The target was a polyketide cyclase/dehydrase from Nitrosococcus.

Its sequence was: MVSAQSSIVIVRPVDDVFQFISVNFFQNYPKWSPEVVELEKLSDGPVKVDTLGRQIRNDQGRRTESRFRVTQFEPNRCFSCEGTAQTPFRVIYNFESFDQATKVKFTFELLRVDFFMRPFEKLIEAAIRGGADRVMHNLKGLLEEEATEPSGSAKR

The starting design, a 63-residue minibinder, was: SIEELKEVVEKHPKSIEELRREYGLEGTPSFEEVEDDPEKKEEYLEKMAKAAKDEIELMASPI

This is the structural model for those sequences.
């Protein structure tokens, strides 16, 4: 298993951050990950544990399809999915409220690495970390952009 | 970096042969066929490092 974490502080209440990322995942995910060109919720009803989804990503001209399942849904605490594209993966968003802001920790895990890719594990981890950092940066911009209204101006 | 990928490729020829097969580069000579020719070896390393880079980026994309 190869994994990396990234975290960021978003100057927004935890309710807003959690709702944007998790409750409204199927509306918003392509906004922080523009490589997602198709996204479909396969389960009826609100997002919860066992909600199924399907996505098609276009990463530099290479299209991949994956299916995923919500594995954790803890309001204002945790949102997690597991799925398969090229390699089985897990993503975990952890949320921590403080001082009218939210710390979001994003964890991405490759659950299995084929033996011929093992010599590249350090480079794989670096790539995952770079992607996680971009996700965190994008989320901060999106959520704080909604706060650019005069009543939403933060001291940060 | 591409240079770091080339170093890994050169040190792990068995892993690269499997990646070559997986990535569909059957027209490319094997490492053993080119290791004694500096120009062909460099071409091989560049091609395999690029293939490894592309695979790594796909593995790191599911979010």
């Amino acid at each position: 298993m190869v994994s990396a974490q990234s975290s960021i502080v978003i100057v927004r209440p935890v309710d807003d951050v959690f709702q944007f990322i998790s409750v409204n995942f199927f509306q918003n995910y392509p906004k922080w990950s523009p490589e997602v060109v198709e996204l479909e919720k396969l389960s009826d009803g609100p997002v919860k544990v066992d909600t199924l989804g399907r996505q098609i990503r276009n990463d530099q001209g290479r299209r991949t399809e994956s299916r995923f399942r919500v594995t954790q849904f803890e309001p204002n605490r945790c949102f997690s999915c597991e799925g398969t594209a090229q390699t089985p993966f897990r993503v975990i968003y952890n949320f921590e409220s403080f001082d009218q802001a939210t710390k979001v920790k994003f964890t991405f895990e490759l659950l299995r690495v084929d033996f011929f890719m093992r010599p590249f594990e350090k480079l794989i981890e670096a790539a995952i970390r770079g992607g996680a950092d971009r996700v965190m940066h994008n989320l901060k911009g999106l959520l704080e952009e909604e706060a650019t209204e005069p009543s939403g101006s933060a001291k940060r | 970096s591409i240079e770091e990928l080339k170093e890994v490729v050169e040190k792990h020829p068995k892993s690269i042969e499997e990646l070559r097969r997986e990535y569909g580069l059957e027209g490319t000579p094997s490492f053993e066929e080119v290791e004694d020719d500096p120009e062909k070896k460099e071409e091989y390393l560049e091609k395999m490092a690029k293939a490894a880079k592309d695979e790594i980026e796909l593995m790191a994309s599911p979010i």

Every structure and binding outcome here was computed, with no experimental measurement behind it.

## Mutant 1: L58K

We begin in the binder's third helix, where L58K replaced a leucine lying against target Arg62 and Gln86. Compared with the starting design, the mutant was predicted to bind about equally well, and it was not kept. The lysine still touched Gln86 but brought its positive charge close to Arg62. Its flexibility may have softened the repulsion.

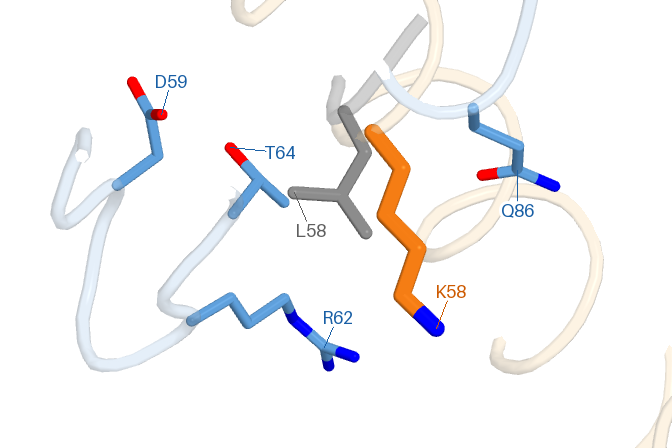
L58K is shown with the old side chain in gray, the new one in orange, and target Asp59, Arg62, Thr64 and Gln86 in blue. Only one of the repeated predictions is pictured each time, with dashes for its possible hydrogen bonds; the text follows the consensus of the predictions, so the two can differ.

## Mutant 2: V8M

In the binder's first helix, Val8 rested on target Pro119 and Phe120. Under V8M, predicted affinity went down, so valine stayed. The methionine could not be placed reliably, which left no contacts to explain the result.

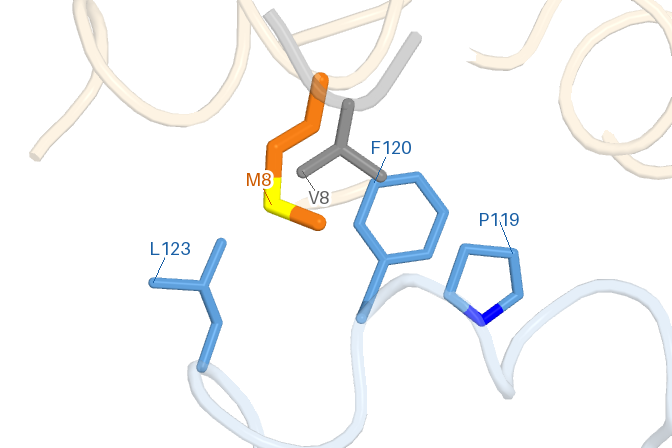
V8M is shown beside target Pro119, Phe120 and Leu123.

## Mutant 3: S15E

Ser15, in the binder's second helix, touched target Phe116 and Pro119. Checked in silico, S15E looked like an upgrade, and it became the best design so far. Glutamate kept those neighbors and also reached target Phe115. Its extra carbons probably covered more of this nonpolar patch while the charged tip could stay in water.

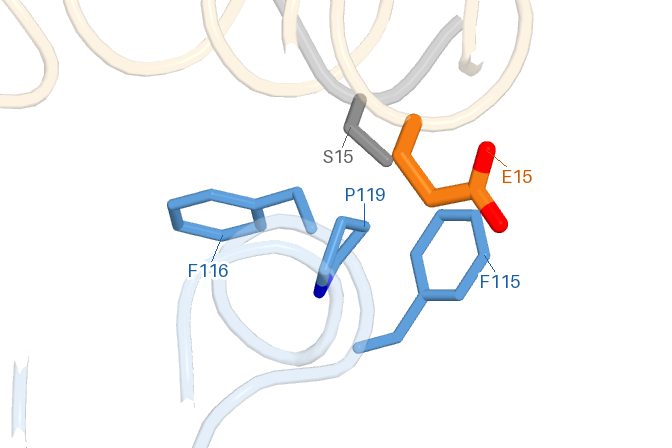
S15E is shown with target Phe115, Phe116 and Pro119.

## Mutant 4: S61A

At the end of the binder's third helix, Ser61 touched target Asp59 and made a backbone hydrogen bond to target Arg57. S61A brought no real change in predicted binding and was set aside. Alanine only grazed the target, but binder Pro62 picked up a backbone bond to Arg57, and binder Ile63 traded target Phe106 and Phe108 for Tyr29 and Phe68. This rearrangement of the tail may have compensated.

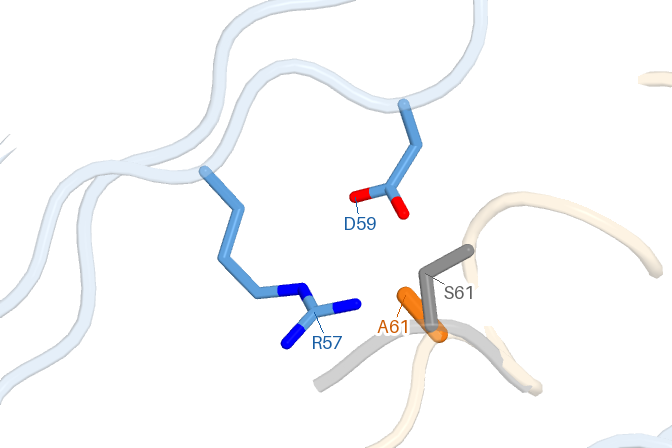
S61A appears next to target Arg57 and Asp59.

## Mutant 5: L5I

Back in the first helix, binder Leu5 leaned on target Phe120 and Leu123. L5I made for an essentially unchanged binder in the predictions, and leucine was retained. Isoleucine held on to Phe120 and lost Leu123, suggesting that this particular contact with Leu123 contributed little.

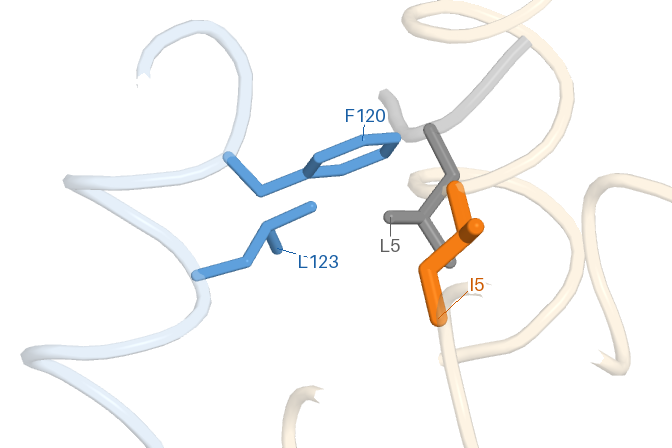
L5I is shown with target Phe120 and Leu123.

## Mutant 6: L58R

L58R put arginine in place of the binder leucine that met target Arg62 and Gln86. The modelled interaction was largely unaffected, and the substitution was not kept. Arginine touched target Thr64 instead, while binder Ile63 again moved from target Phe106 and Phe108 to Tyr29 and Phe68. As with lysine, a long, flexible side chain seemed able to find room here.

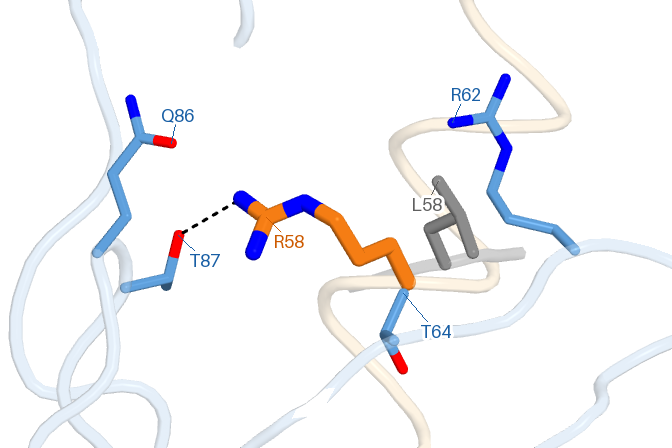
L58R appears among target Arg62, Thr64, Gln86 and Thr87.

## Mutant 7: H12M

His12, in the loop between the binder's first two helices, sat against target Pro119. Relative to the best design so far, H12M was predicted to leave a poorer binder, so histidine stayed. Methionine still touched Pro119, and binder Asp54 even gained a salt bridge to target Arg62. The contacts did not explain the decline.

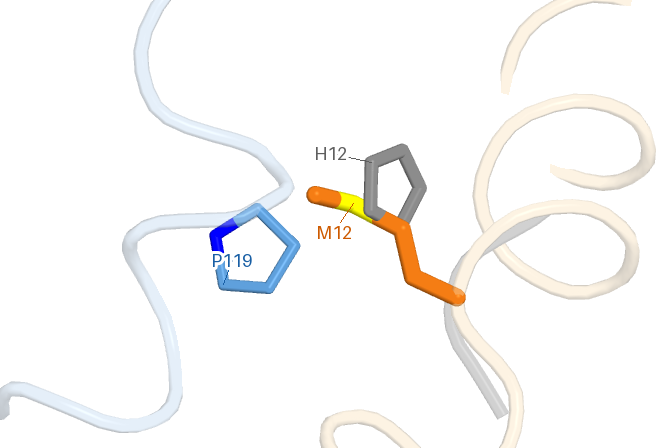
H12M is shown near target Pro119, with the old binder laid onto the new pose.

## Mutant 8: E15W

Now back to the second helix, where binder Glu15 spanned target Phe115, Phe116 and Pro119. Under E15W, computed affinity fell, and glutamate was retained. Tryptophan kept those contacts and added target Arg118, but binder Glu18 lost its hold on Phe116. The large ring may have crowded that neighbor, one helical turn away. Notice that a side chain could touch more of the target without improving the design.

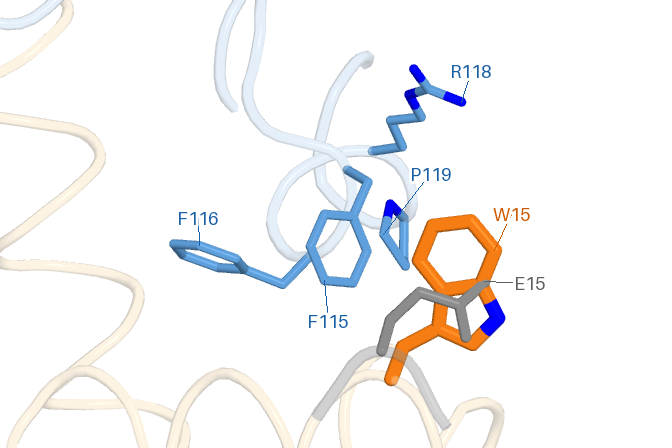
E15W is shown with target Phe115, Phe116, Arg118 and Pro119.

## Mutant 9: D54E+E57Q

D54E+E57Q changed two residues of the binder's third helix: Asp54, which only brushed target Arg62, and Glu57, which brushed target Gln60. In silico, the pair looked like a wash and was not carried forward. The new side chains made equally faint contact, so both positions probably lay too near the rim for such mild substitutions to matter.

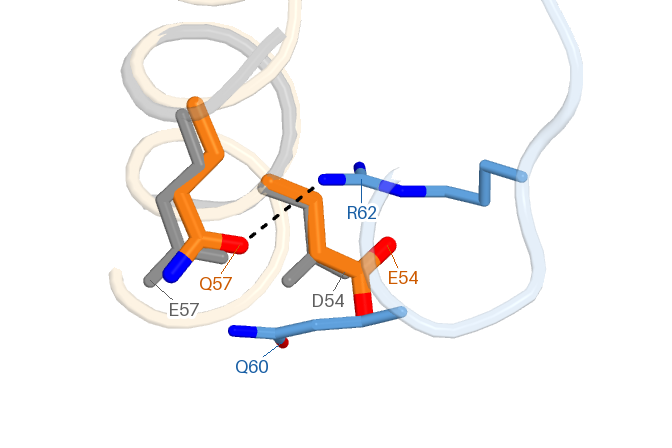
D54E+E57Q appears beside target Gln60 and Arg62.

## Mutant 10: A60I

Further along that helix, binder Ala60 faced Ala127 and Ile128 on a target helix. A60I gave a better predicted binder and joined S15E in the best design so far. Isoleucine met the same partners, plausibly filling nonpolar space that a methyl group had left open. Other changes may also have counted: binder Asp54 gained a salt bridge to target Arg62, and binder Glu55 a hydrogen bond to target Gln86. Against that, Glu55 neared the like charge of target Asp114, and binder Ile56 left target Phe120.

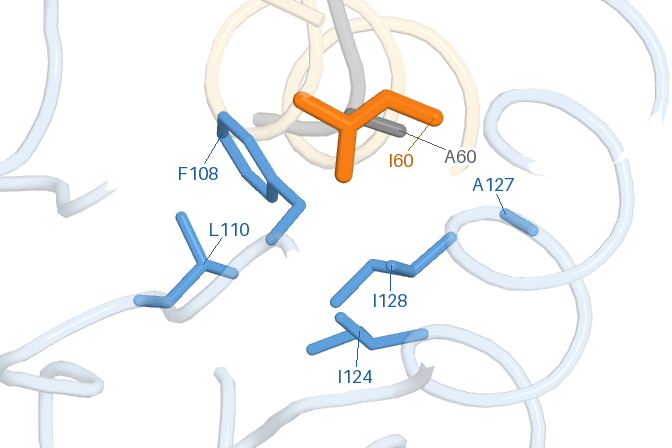
A60I is shown among target Phe108, Leu110, Ile124, Ala127 and Ile128.

## Mutant 11: V8M

V8M came up again on the updated design, where binder Val8 still touched target Pro119 and Phe120. It made for a worse binder by prediction and was dropped. This time the methionine could be placed, and it touched only Phe120. Its long side chain may have fitted this spot less well than compact valine.

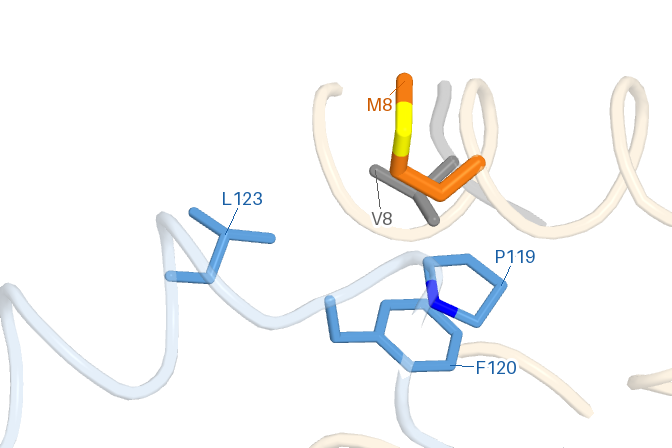
V8M appears with target Pro119, Phe120 and Leu123.

## Mutant 12: I60V

I60V trimmed one carbon from binder Ile60, which lay against target Ala127 and Ile128. The predicted interaction was much the same, and isoleucine stayed. Valine kept only the Ala127 contact, so a somewhat smaller branched, nonpolar side chain apparently sufficed.

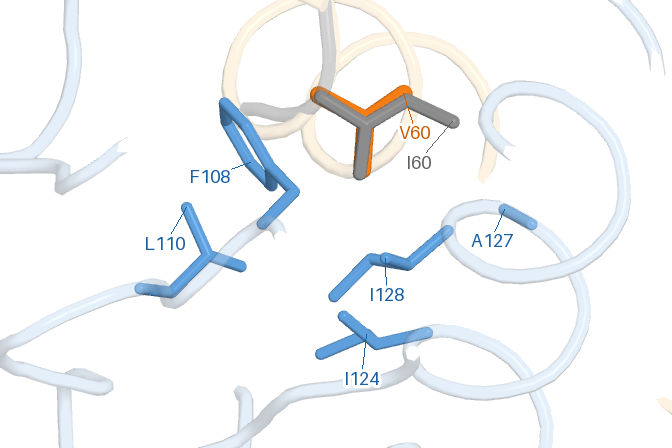
I60V is shown among target Phe108, Leu110, Ile124, Ala127 and Ile128.

## Mutant 13: I63Y

The binder's C-terminal residue, Ile63, nestled among target Phe106, Phe108, Ile128 and Gly131. Against the best design so far, I63Y was predicted to weaken binding and was not kept. Tyrosine stayed in the pocket, making backbone hydrogen bonds to target Tyr29, Ser33 and Arg57 and bonding to the main chain of Ile128 and Gly131. However, hydrogen bonds from binder Glu55 to target Gln86 and from binder Ser61 to target Asp59 disappeared. Accommodating the ring may have disturbed the preceding helix.

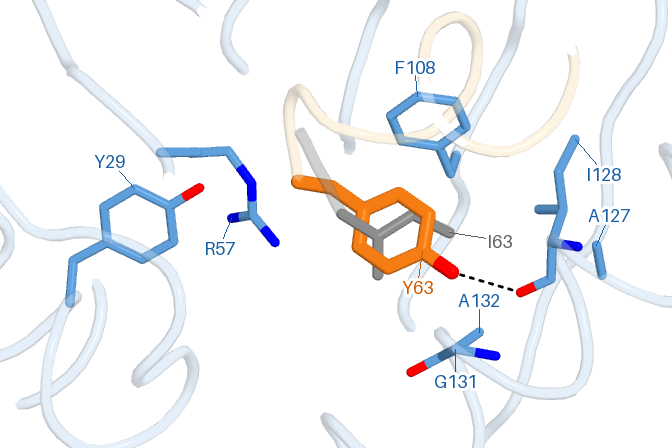
I63Y appears with target Tyr29, Arg57, Phe108, Ala127, Ile128, Gly131 and Ala132.

## Mutant 14: V8N+Y23Q

Binder Val8 touched target Pro119 and Phe120, while Tyr23, in the binder's second helix, had no consistent target partner. Under V8N+Y23Q, predicted affinity held steady, and neither substitution was adopted. Gln23 likewise found no lasting contact, and Asn8 touched only Phe120. Methionine had also lost Pro119, so its penalty may have owed more to length than to that contact, although the paired substitution made this uncertain.

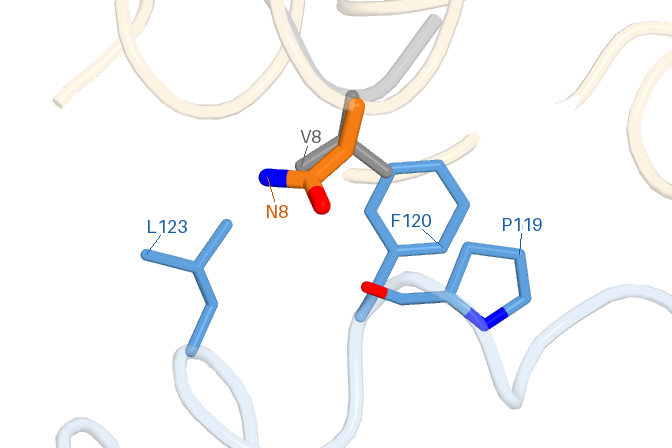
V8N is shown beside target Pro119, Phe120 and Leu123.

## Mutant 15: I63F

I63F put phenylalanine where binder Ile63 met target Phe106, Phe108, Ile128 and Gly131. Computationally, it looked like a downgrade and was set aside. The ring kept those neighbors, and the tail gained backbone hydrogen bonds to target Gln55 and Arg57. Yet binder Glu55 and Leu58 let go of target Gln86, and binder Ser61 lost its bond to Arg57. Taken with tyrosine, this pointed to rigid aromatic bulk as the likely problem.

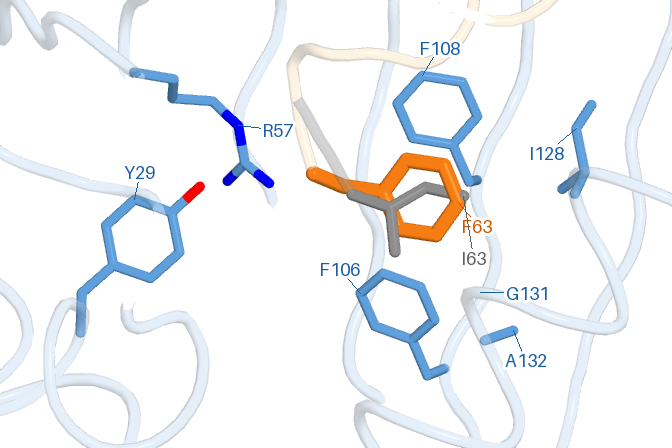
I63F appears among target Tyr29, Arg57, Phe106, Phe108, Ile128, Gly131 and Ala132.

## Mutant 16: I16L+M59Y

In the binder's second helix, Ile16 touched target Phe120, and in its third, Met59 reached target Leu110, Val113, Met117 and Ile124. I16L+M59Y gave a worse predicted binder and was dropped. Both new residues kept the old partners, and Tyr59 added target Gln86, Thr87 and hydrogen bonds to Asp114. Meanwhile, binder Glu15 lost target Phe115 and Phe116, and binder Ser61 lost its bond to target Arg57. The binder may have shifted, but neither substitution could be blamed alone.

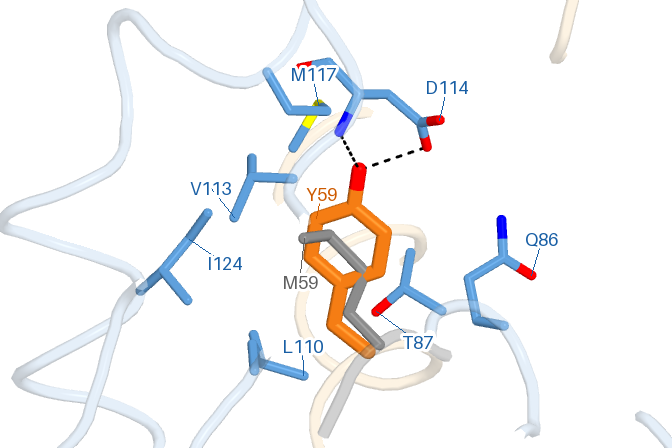
M59Y is shown with target Gln86, Thr87, Leu110, Val113, Asp114, Met117 and Ile124.

## Mutant 17: I63M

I63M again replaced the binder's terminal isoleucine, next to target Phe106, Phe108, Ile128 and Gly131. It made for a comparable binder in the predictions, so isoleucine stayed. Methionine kept those contacts and added target Val135, while binder Ile60 reached Phe108. This extra packing may have offset polar bonds lost by binder Asp54 and Ser61, with a flexible chain fitting more easily than a ring.

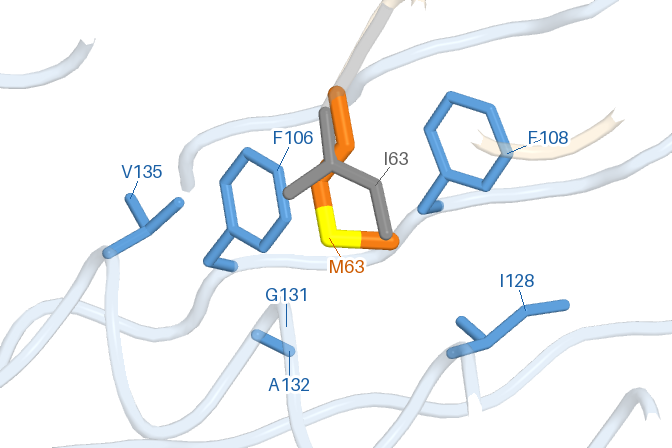
I63M appears among target Phe106, Phe108, Ile128, Gly131, Ala132 and Val135.

## Mutant 18: H12Q+L58D

H12Q+L58D altered binder His12, beside target Pro119, and binder Leu58, beside target Arg62 and Gln86. The modelled interaction suffered, and the pair was not kept. Gln12 retained Pro119, while Asp58 formed a salt bridge to Arg62 but lost Gln86. Binder Glu55 also lost Gln86, and binder Glu15 left target Phe115 and Phe116. The charge pair apparently did not repay these losses, though either substitution could have been responsible.

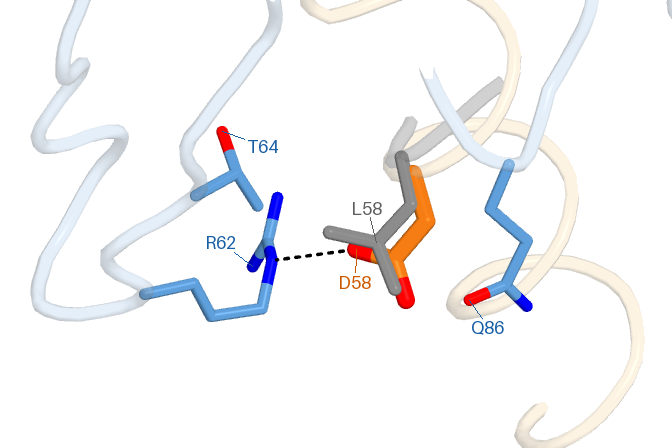
L58D is shown with target Arg62, Thr64 and Gln86.

## Mutant 19: E4V+E22R

Glu4, in the binder's first helix, touched target Leu123, and Glu22, in its second, touched target Phe116. Against the best design so far, E4V+E22R was predicted to improve binding, and both substitutions were kept. The partners stayed the same, and binder Glu55 no longer sat close to target Asp114. Valine may have suited the nonpolar leucine, and arginine can lie favorably against an aromatic ring, but their contributions were never separated.

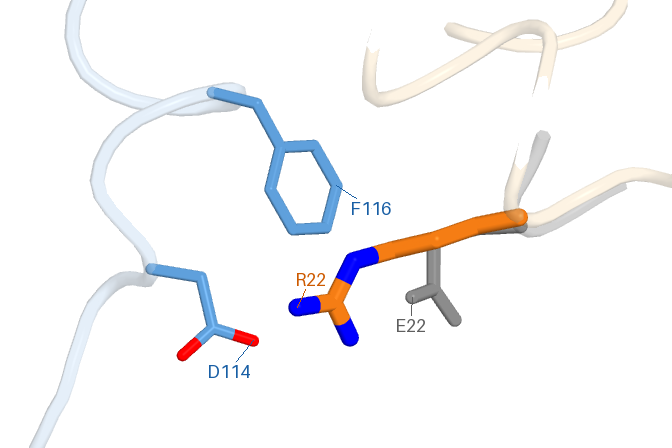
E22R appears beside target Asp114 and Phe116.

## What the predictions favored

The best design overall carried E4V+S15E+E22R+A60I. It was predicted to bind far better than the start, with a confidently modelled interface.

Its sequence was: SIEVLKEVVEKHPKEIEELRRRYGLEGTPSFEEVEDDPEKKEEYLEKMAKAAKDEIELMISPI

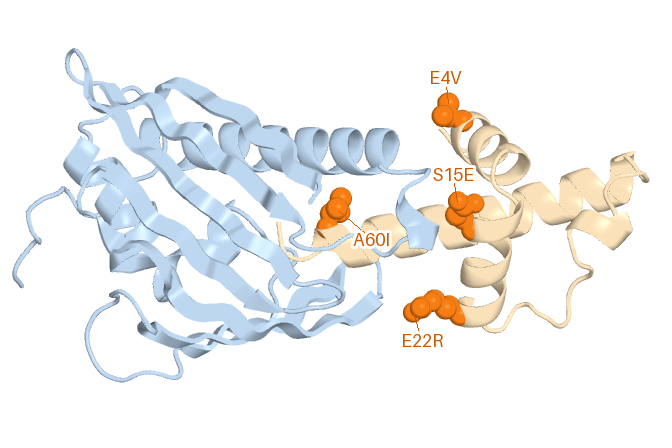
The whole final complex is shown with the target in pale blue, the binder in pale orange, and side chains that differ from the start as orange spheres.

So what did this target want? The predictions favored covering two largely nonpolar regions. The first, running from target Phe115 to Leu123, was met by binder Val4, Leu5, Val8, Val9, Ile16, Leu19 and Ala52, together with the polar His12, Glu15, Glu18 and Arg22. Here the favored choices were a compact residue at binder position 8, histidine over methionine at 12, and glutamate over serine or tryptophan at 15. Val4 and Arg22 were supported only as a pair.

The second region, lined by target Phe89, Phe106, Phe108, Leu110, Ile124, Ala127 and Ile128, received binder Ile56, Met59, Ile60, Pro62 and Ile63. The predictions favored a branched nonpolar side chain at binder position 60 and isoleucine or methionine at 63. Alongside, binder Asp54, Glu55 and Ser61 made polar bonds, although 54 tolerated glutamate, 61 tolerated alanine, and nearby 58 accepted lysine or arginine.

The predictions argued against methionine at binder position 8 or 12, tryptophan at 15, aromatic rings at 63, and the pairs I16L+M59Y and H12Q+L58D. Several of those added contacts locally while breaking others nearby, so the favored side chain was generally one that filled its space and left the wider interface well seated.